User: Which surface of this bacterial hemoglobin-like protein does the antibody Fv cover?

Target: MQTLYDQLGGEQKVRELADAFYDVMDTNERAKTIRALHPKNLDASREKFFMFLSGWLGGPPLYVNHFGHPRLRARHLPFPIGEKERDEWMLCMREAMNRVGLNDLVKAQLEGAFFRTADFMRNQG

Starting design: VH: EVKLVESGGGLVKPGGSLKLSCAASGFTFSDYYMSWIRQTPEKRLEWVATIFSVPSITYYPDSVKGRFTISKDNARNTLYLQMSSLRSGDTALYYCTRSRYYTIPADVWGQGTTVTVSS VL: DVLMTQTPLSLPVSLGDQASISCRSSQSLRYYDGNNRLEWYLQKPGQSPKLLIYKGSNRFSGVPDRFSGSGSGTDFTLKISRVEAEDLGVYYCFQSLSYRYTFGSGTKLEIK

Predicted starting complex, target first:
């Protein structure tokens, strides 16, 4: 059975998605709130997000192997994550999926899953 | 001044082992991806290993996978290549390189250190 | 893996000539951002390789403007508008599309 990782195009496509996500965050004025929560140099963020996406999409479990279980909510508790930050995160992900050329069916499937994951991170009313 | 200096090369018999070092200076070592690239006697360039800023992430070509291990020590600004089960085909000048992988790969190279595998 | 085919293998020139070196890849080197993951290096006699061009067409810091890179996808060209003695050496193309880096076999630029 093909995973989403394989359907997207494997390692190269998933890296493109992670890179596009941070390219949008780094350049889009509408994402400046979440950009400010990230380091000046995004190289480590790109690498960690690629590793997370790899396992999340059914590819090699790179993040788990290196960092253990992601514990996404707990890791975000020190940061103010409200609806604005969630929406900015989703704006970056939607645009990234467009830039890497994912087909509409795959985008719709992933958008719902990404939104649930991003919304779960909120810790502000 | 950005500088990379390789050492640890030498003459070794087939089946032997060597550990190469690359001393880095003039930049924030932990921010860069590091690679080993070798140049054969025929002057061909061959990629040998890459280690990411996250050190547990490493890549190797099939020709050296299982025999070579790349590692780095951020506290000492030093990159390593542990080579084992050496073959005559591993004879080369070994360079270390640094990359900002997403933006500019292999922008600085060291002078290289020679490994000769001969009976 | 990505095969890099470089031509010619030897390029004799006179000083002041234009030189042109070709690199062809077995698959597209274009990344999602429109940039090509293709670099050019010069190795002068007795020296290590030095970066000239990155992402297909961008000159690295300190590289004279007589060097230019062009092409896209699978076909790339390095041009030297007026060859100087300091340009002599071996030129390599390099693909960085995947972590399995590969190089062209080199083009030796030498005096006729």
């Amino acid at each position: 059975m093909q995973t989403l990782y394989d359907q997207l195009g494997g390692e190269q496509k998933v890296r493109e998605l992670a890179d596009a996500f941070y390219d949008v965050m780094d350049t889009n004025e509408r994402a400046k709130t979440i950009r400010a929560l990230h380091p000046k140099n995004l190289d480590a963020s790109r690498e960690k997000f690629f590793m997370f996406l790899s396992g999340w999409l059914g590819g090699p479990p790179l993040y788990v192997n290196h960092f253990g279980h992601p514990r996404l909510r707990a890791r975000h508790l020190p940061f103010p994550i409200g609806e604005k930050e969630r929406d900015e995160w989703m704006l970056c992900m939607r645009e990234a999926m467009n830039r890497v050329g994912l087909n509409d069916l795959v985008k719709a499937q992933l958008e719902g899953a990404f939104f649930r994951t991003a919304d779960f991170m909120r810790n502000q009313g | 001044e950005v500088k990379l200096v390789e050492s640890g090369g030498g003459l070794v018999k087939p089946g032997g082992s060597l550990k190469l070092s690359c001393a880095a200076s003039g930049f924030t070592f932990s921010d860069y991806y590091m690679s080993w690239i070798r140049q054969t006697p025929e002057k061909r360039l061959e990629w040998v290993a890459t280690i990411f800023s996250v050190p547990s992430i490493t890549y190797y070509p099939d020709s050296v996978k299982g025999r070579f291990t790349i590692s780095k020590d951020n506290a000492r600004n030093t990159l390593y290549l542990q080579m084992s089960s050496l073959r005559s085909g591993d004879t080369a000048l070994y360079y270390c390189t640094r990359s900002r992988y997403y933006t500019i790969p292999a922008d600085v190279w060291g002078q290289g250190t020679t490994v000769t595998v001969s009976s | 893996d990505v095969l890099m085919t470089q031509t010619p293998l030897s390029l004799p020139v006179s000083l002041g000539d234009q030189a042109s070196i070709s690199c062809r890849s077995s698959q597209s080197l274009r990344y999602y951002d429109g940039n090509n993951r293709l670099e050019w290096y010069l190795q002068k006699p007795g020296q290590s390789p030095k970066l000239l061009i990155y992402k297909g067409s961008n000159r690295f810091s300190g590289v004279p403007d007589r060097f230019s890179g062009s092409g896209s996808g699978t076909d790339f060209t390095l041009k030297i508008s007026r060859v100087e003695a300091e340009d002599l050496g071996v030129y390599y193309c390099f693909q960085s599309l995947s972590y399995r880096y590969t190089f062209g076999s080199g083009t030796k630029l030498e005096i006729k």

Advisor: It covers a largely helical, acidic patch. Numbering each chain sequentially, the light chain lies over target E16, D19 and D23, while the heavy chain reaches D43 and E47 and shares D19 and D23. All structures and outcomes here are predictions, with no binding measurements behind them.

User: What do heavy D31I and F52Q do? D31 grazes target N41 and D43, and F52 rests on E47.

Advisor: Computed binding goes down sharply. No reliable pose emerges, so contacts cannot explain why.

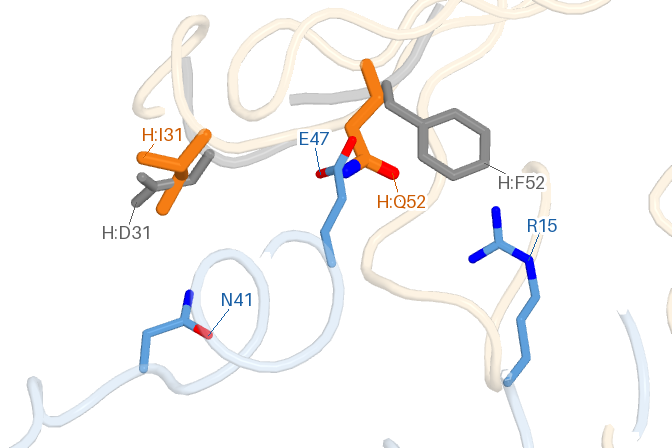
Heavy D31I and F52Q overlaid on the earlier pose near target N41 and E47, with old side chains gray, new ones orange and target residues blue. Dashes in these pictures mark polar contacts in a single prediction; a bond that most other predictions lack is treated as absent in the text.

User: And heavy F52I with light Y32R? F52 meets target E47, while Y32 lies against E16, D19, A20, R99 and V100 and hydrogen-bonds to D23.

Advisor: This is predicted to bind far worse, with no dependable pose. Losing the tyrosine's broad contact is a plausible cause, though not an isolated one.

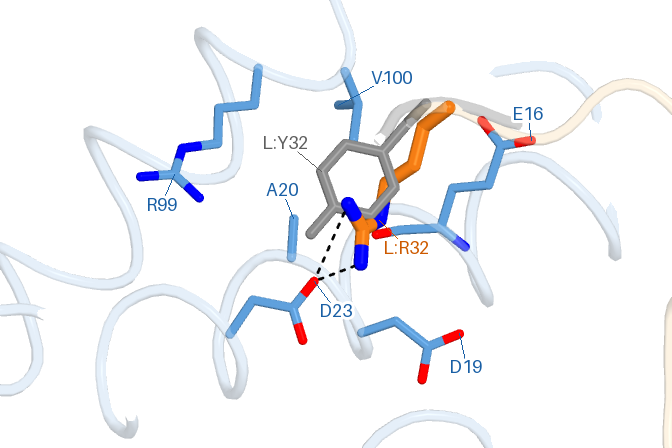
Light Y32R beside target E16, D19, A20, D23, R99 and V100.

User: What about heavy S56N and I57Y with light L97R? S56 brushes target H66, I57 contacts E47 and M51, and L97 skims Q12.

Advisor: They are expected to hurt badly. The pose is too uncertain to interpret, and the starting design stays.

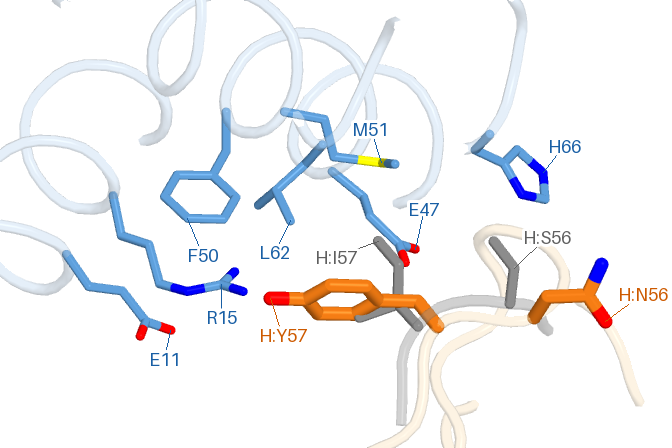
Heavy S56N and I57Y overlaid on the earlier pose near target E47, M51 and H66.

User: Next come heavy Y101K and Y102R, in CDR-H3. Y101 has no stable contact; Y102 touches target D19, D23 and R46, hydrogen-bonding to D23.

Advisor: Computed binding goes up, making this the best design so far. R102 forms a salt bridge with target D19, despite nearby R15, while K101 finds no lasting partner. Heavy R100 loses its bridge to D43, but added positive charge probably suits this acidic patch.

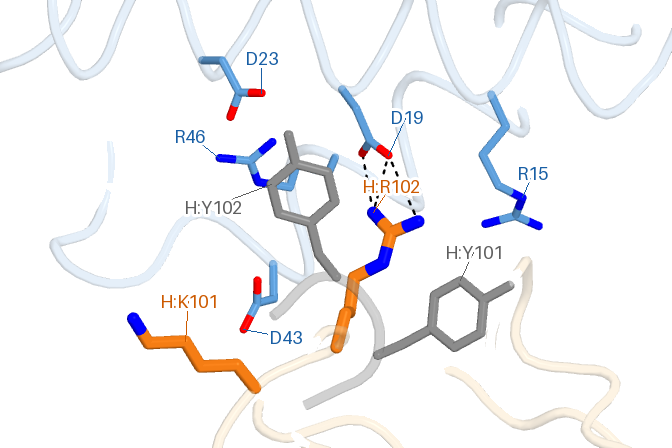
Heavy Y101K and Y102R near target R15, D19, D23, D43 and R46.

User: Suppose heavy K101Y and R102Y reverse that, alongside light F60Y? Of these, only R102 engages the target, at D19.

Advisor: That is inferior by the score. Y102 regains its old contacts, Y101 grazes target R15 and D43, and light Y60 makes no steady contact. This supports keeping the charged pair.

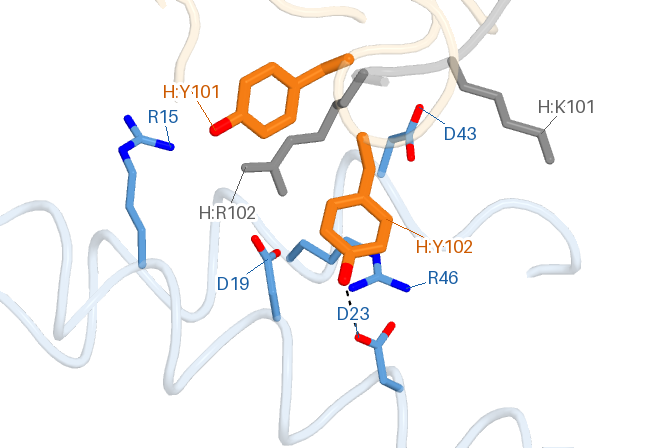
Heavy K101Y and R102Y near target R15, D19, D23, D43 and R46.

User: What of heavy Y33R alone? This CDR-H1 tyrosine leans on target D43 and hydrogen-bonds to it.

Advisor: It is predicted to bind better and is carried forward. R33 makes a salt bridge with D43, likely a stronger pairing than the neutral hydroxyl offers. Heavy R102 also now bridges to target D23.

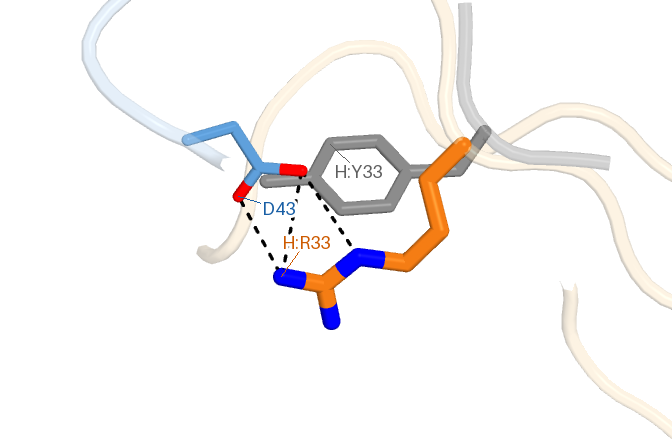
Heavy Y33R beside target D43.

User: How about heavy R102K with light Y31N? R102 contacts target D19, D23 and R46. Y31 lies on E16 and D19, hydrogen-bonding to D19 and the R15 backbone.

Advisor: Computed binding goes down. K102 keeps the D23 bridge but leaves D19, and light N31 loses steady contact, perhaps because asparagine is too short. Either could contribute.

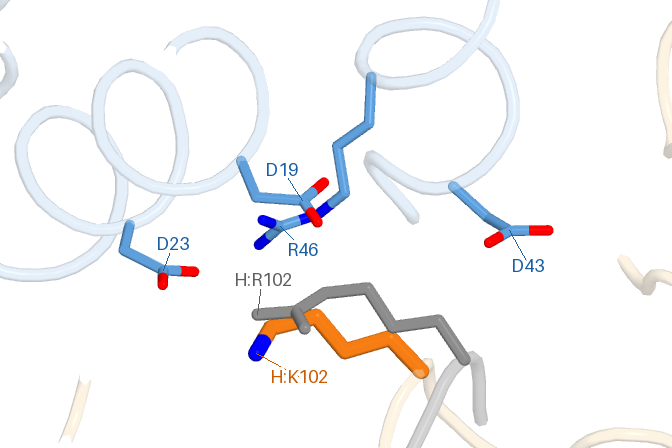
Heavy R102K near target D19, D23, D43 and R46.

User: And heavy F52Y and S53D with light S28D? F52 rests on target D43 and E47, S53 brushes N41 and A44, and S28 has no regular partner.

Advisor: The prediction is essentially unchanged, so these are not kept. Y52 adds a hydrogen bond to E47 and D53 one to N41, while light D28 stays free. Repulsion between D53 and target D43 may cancel the gains.

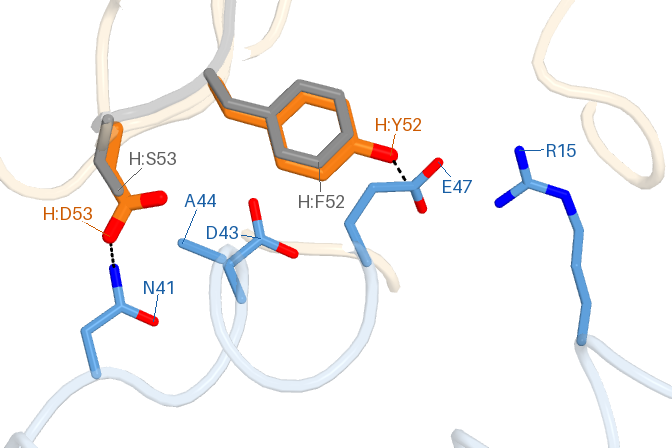
Heavy F52Y and S53D near target N41, D43, A44 and E47.

User: What about light R30H, Y31R and Y32K, in CDR-L1? R30 skims target Q12 and E16, while the tyrosines cover E16 and D19 and hydrogen-bond to D19 and D23.

Advisor: They are expected to hurt. H30 disengages, R31 bridges to E16, and K32 touches V100 but sits near the positive target K13. One salt bridge apparently cannot replace both rings and their hydrogen bonds.

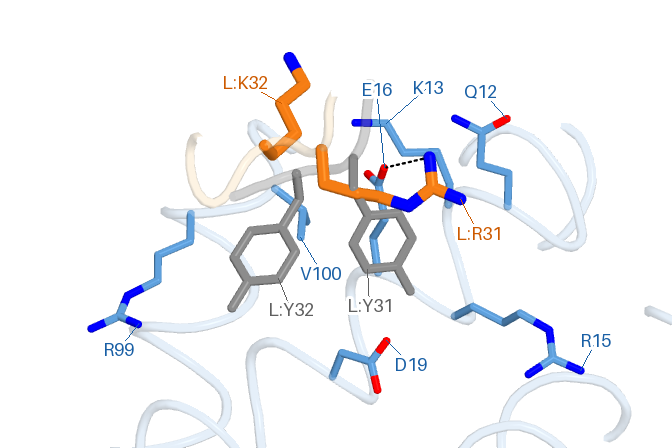
Light Y31R and Y32K near target Q12, K13, E16, D19 and V100.

User: The next step is heavy V54D with Y59K, in CDR-H2. V54 touches target A44, and Y59 hydrogen-bonds to E47.

Advisor: The pair is superior by the score and joins the best design so far. D54 forms a salt bridge with target K48, and K59 one with E47. Matching each local charge probably helps, though their shares cannot be separated.

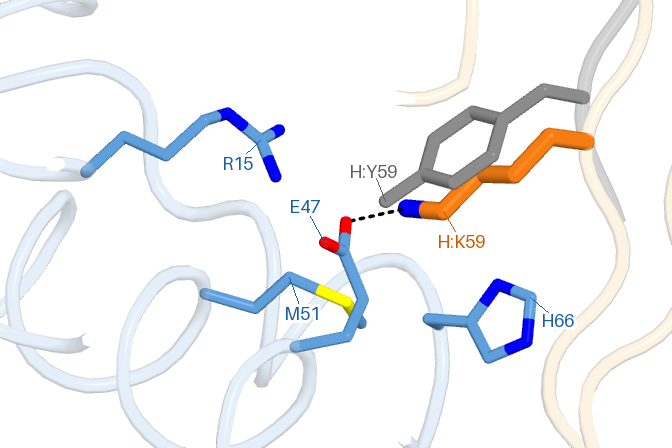
Heavy Y59K near target R15, E47, M51 and H66.

User: And heavy F52L, I104S and A106L? F52 lies against target D43 and E47; the other two have no steady target contact.

Advisor: Computed binding goes up, and all three are kept. L52 touches only E47, while S104 and L106 stay off the target. Nearby, heavy D54 settles against K48 and I57 against E47, but R102 loses its D23 bridge. These contacts do not clearly explain the gain.

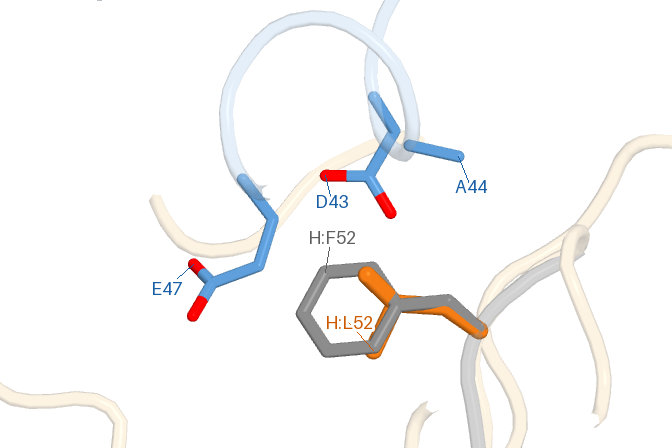
Heavy F52L near target D43, A44 and E47.

User: What happens with heavy S56K and R102K? S56 hydrogen-bonds to target H66 through both backbone and side chain. R102 bridges to D19, and its backbone bonds to D43.

Advisor: The variant is predicted to bind worse. Both backbone bonds survive and K56 reaches target F67, but the side-chain links to H66 and D19 disappear, which may account for the decline.

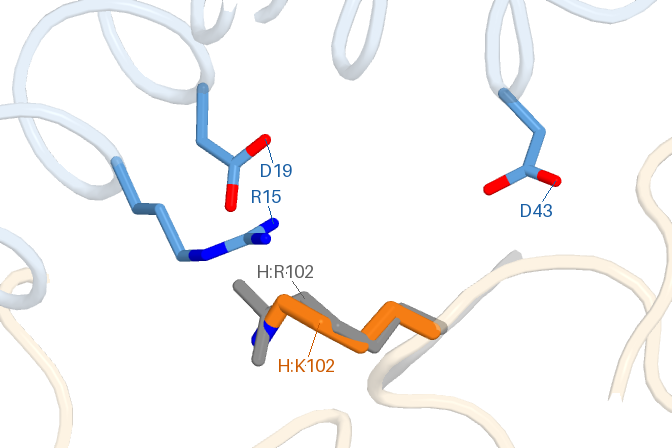
Heavy R102K near target R15, D19 and D43.

User: How about heavy L52Y with D54N? L52 contacts target E47, and D54 pairs with K48.

Advisor: This is far inferior by the score, and no trustworthy pose results. Asparagine cannot keep the salt bridge, and tyrosine, though tolerated earlier, might fit poorly in this altered loop. Both ideas are speculative.

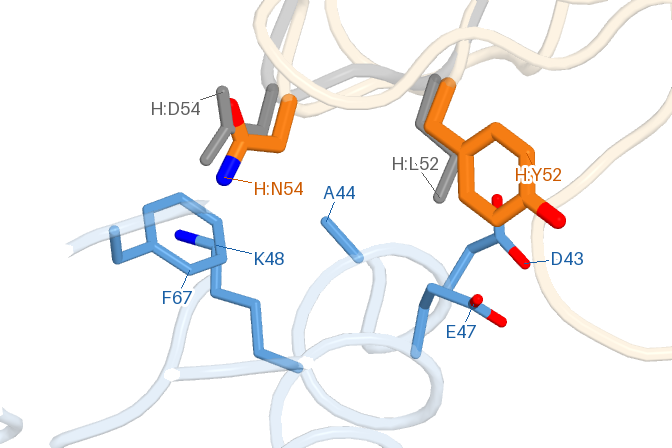
Heavy L52Y and D54N overlaid on the earlier pose near target E47 and K48.

User: And heavy D54F with light Y32I? D54 bridges to target K48, while Y32 spans E16, A20, R99 and V100 and bonds to D23.

Advisor: Computed binding goes down. F54 lies against K48 and F67 without a charge to pair. I32 touches E16, D19 and A20 but misses R99 and V100, and light Y31 switches its hydrogen bond from D19 to D23. The new packing seems insufficient compensation.

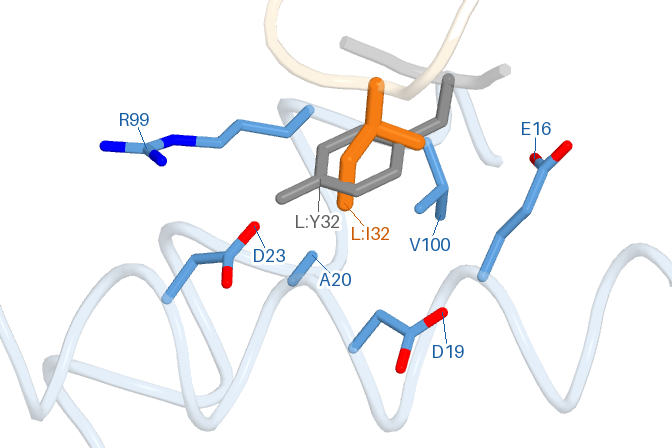
Light Y32I near target E16, D19, A20, D23, R99 and V100.

User: What about heavy R33S, K101Y and L106M? R33 bridges to target D43, K101 rests on D43 near R46, and L106 has no lasting contact.

Advisor: They are expected to hurt. S33 only grazes D43, Y101 lies on N41 and D43, and M106 stays clear. Removing two positive charges beside D43 is the likely cost.

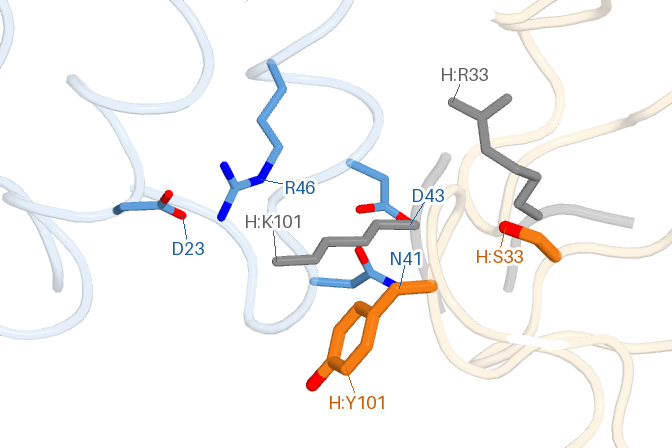
Heavy R33S and K101Y near target N41, D43 and R46.

User: And heavy R102K with light Y32L and Y99M? R102 links to target D19 and D43, Y32 stretches from E16 to V100, and Y99 brushes E11 and R15.

Advisor: This is predicted to bind far worse. K102 preserves the arginine's contacts here, and M99 meets E47. L32 retains only E16, so the missing tyrosine is the main suspect, although no step changes it alone.

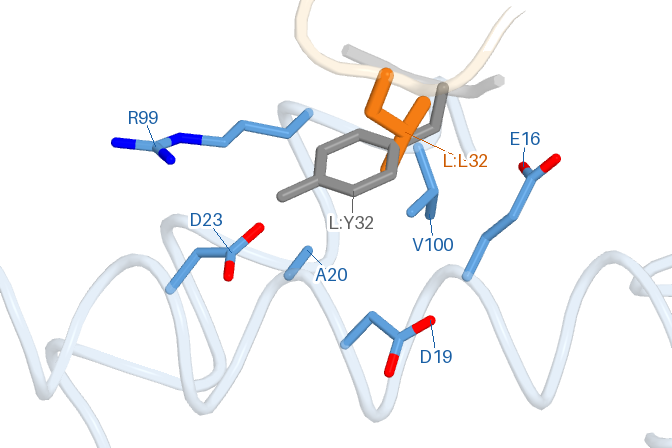
Light Y32L near target E16, D19, A20, D23, R99 and V100.

User: Which design is best overall?

Advisor: It carries heavy Y33R, F52L, V54D, Y59K, Y101K, Y102R, I104S and A106L, with the light chain unchanged. It is predicted to bind far better than the start, with a confidently modelled interface.

Final design: VH: EVKLVESGGGLVKPGGSLKLSCAASGFTFSDYRMSWIRQTPEKRLEWVATILSDPSITKYPDSVKGRFTISKDNARNTLYLQMSSLRSGDTALYYCTRSRKRTSPLDVWGQGTTVTVSS VL: DVLMTQTPLSLPVSLGDQASISCRSSQSLRYYDGNNRLEWYLQKPGQSPKLLIYKGSNRFSGVPDRFSGSGSGTDFTLKISRVEAEDLGVYYCFQSLSYRYTFGSGTKLEIK

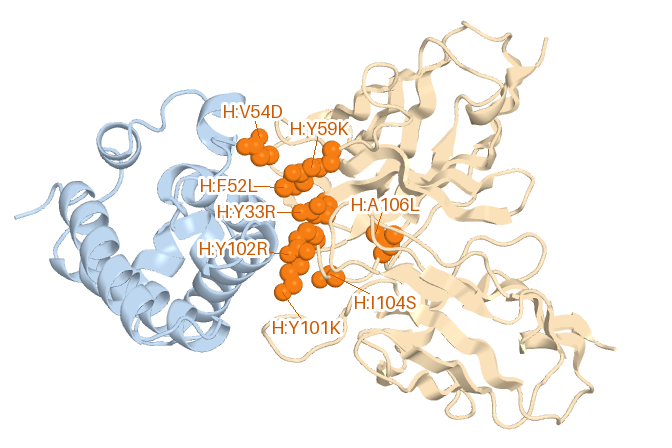
The whole final complex, target pale blue and binder pale orange, with side chains that differ from the start as orange spheres.

User: So what does this target want from a binder?

Advisor: The predictions favor charges matched to local partners: arginine at heavy 33 for target D43, arginine at heavy 102 for D19, lysine at heavy 59 for E47 and aspartate at heavy 54 for K48. Heavy K101 adds positive charge beside D43. Around them, heavy L52 and I57 supply nonpolar packing on E47, and S56 hydrogen-bonds to H66.

They also favor tyrosines at light 31 and 32, which combine broad contact with hydrogen bonds to target D19 and D23. Avoid replacing those rings with basic or smaller side chains, removing the charge at heavy 33 or 54, or using lysine at heavy 102. Every such variant fares worse in the predictions, though always with other mutations present.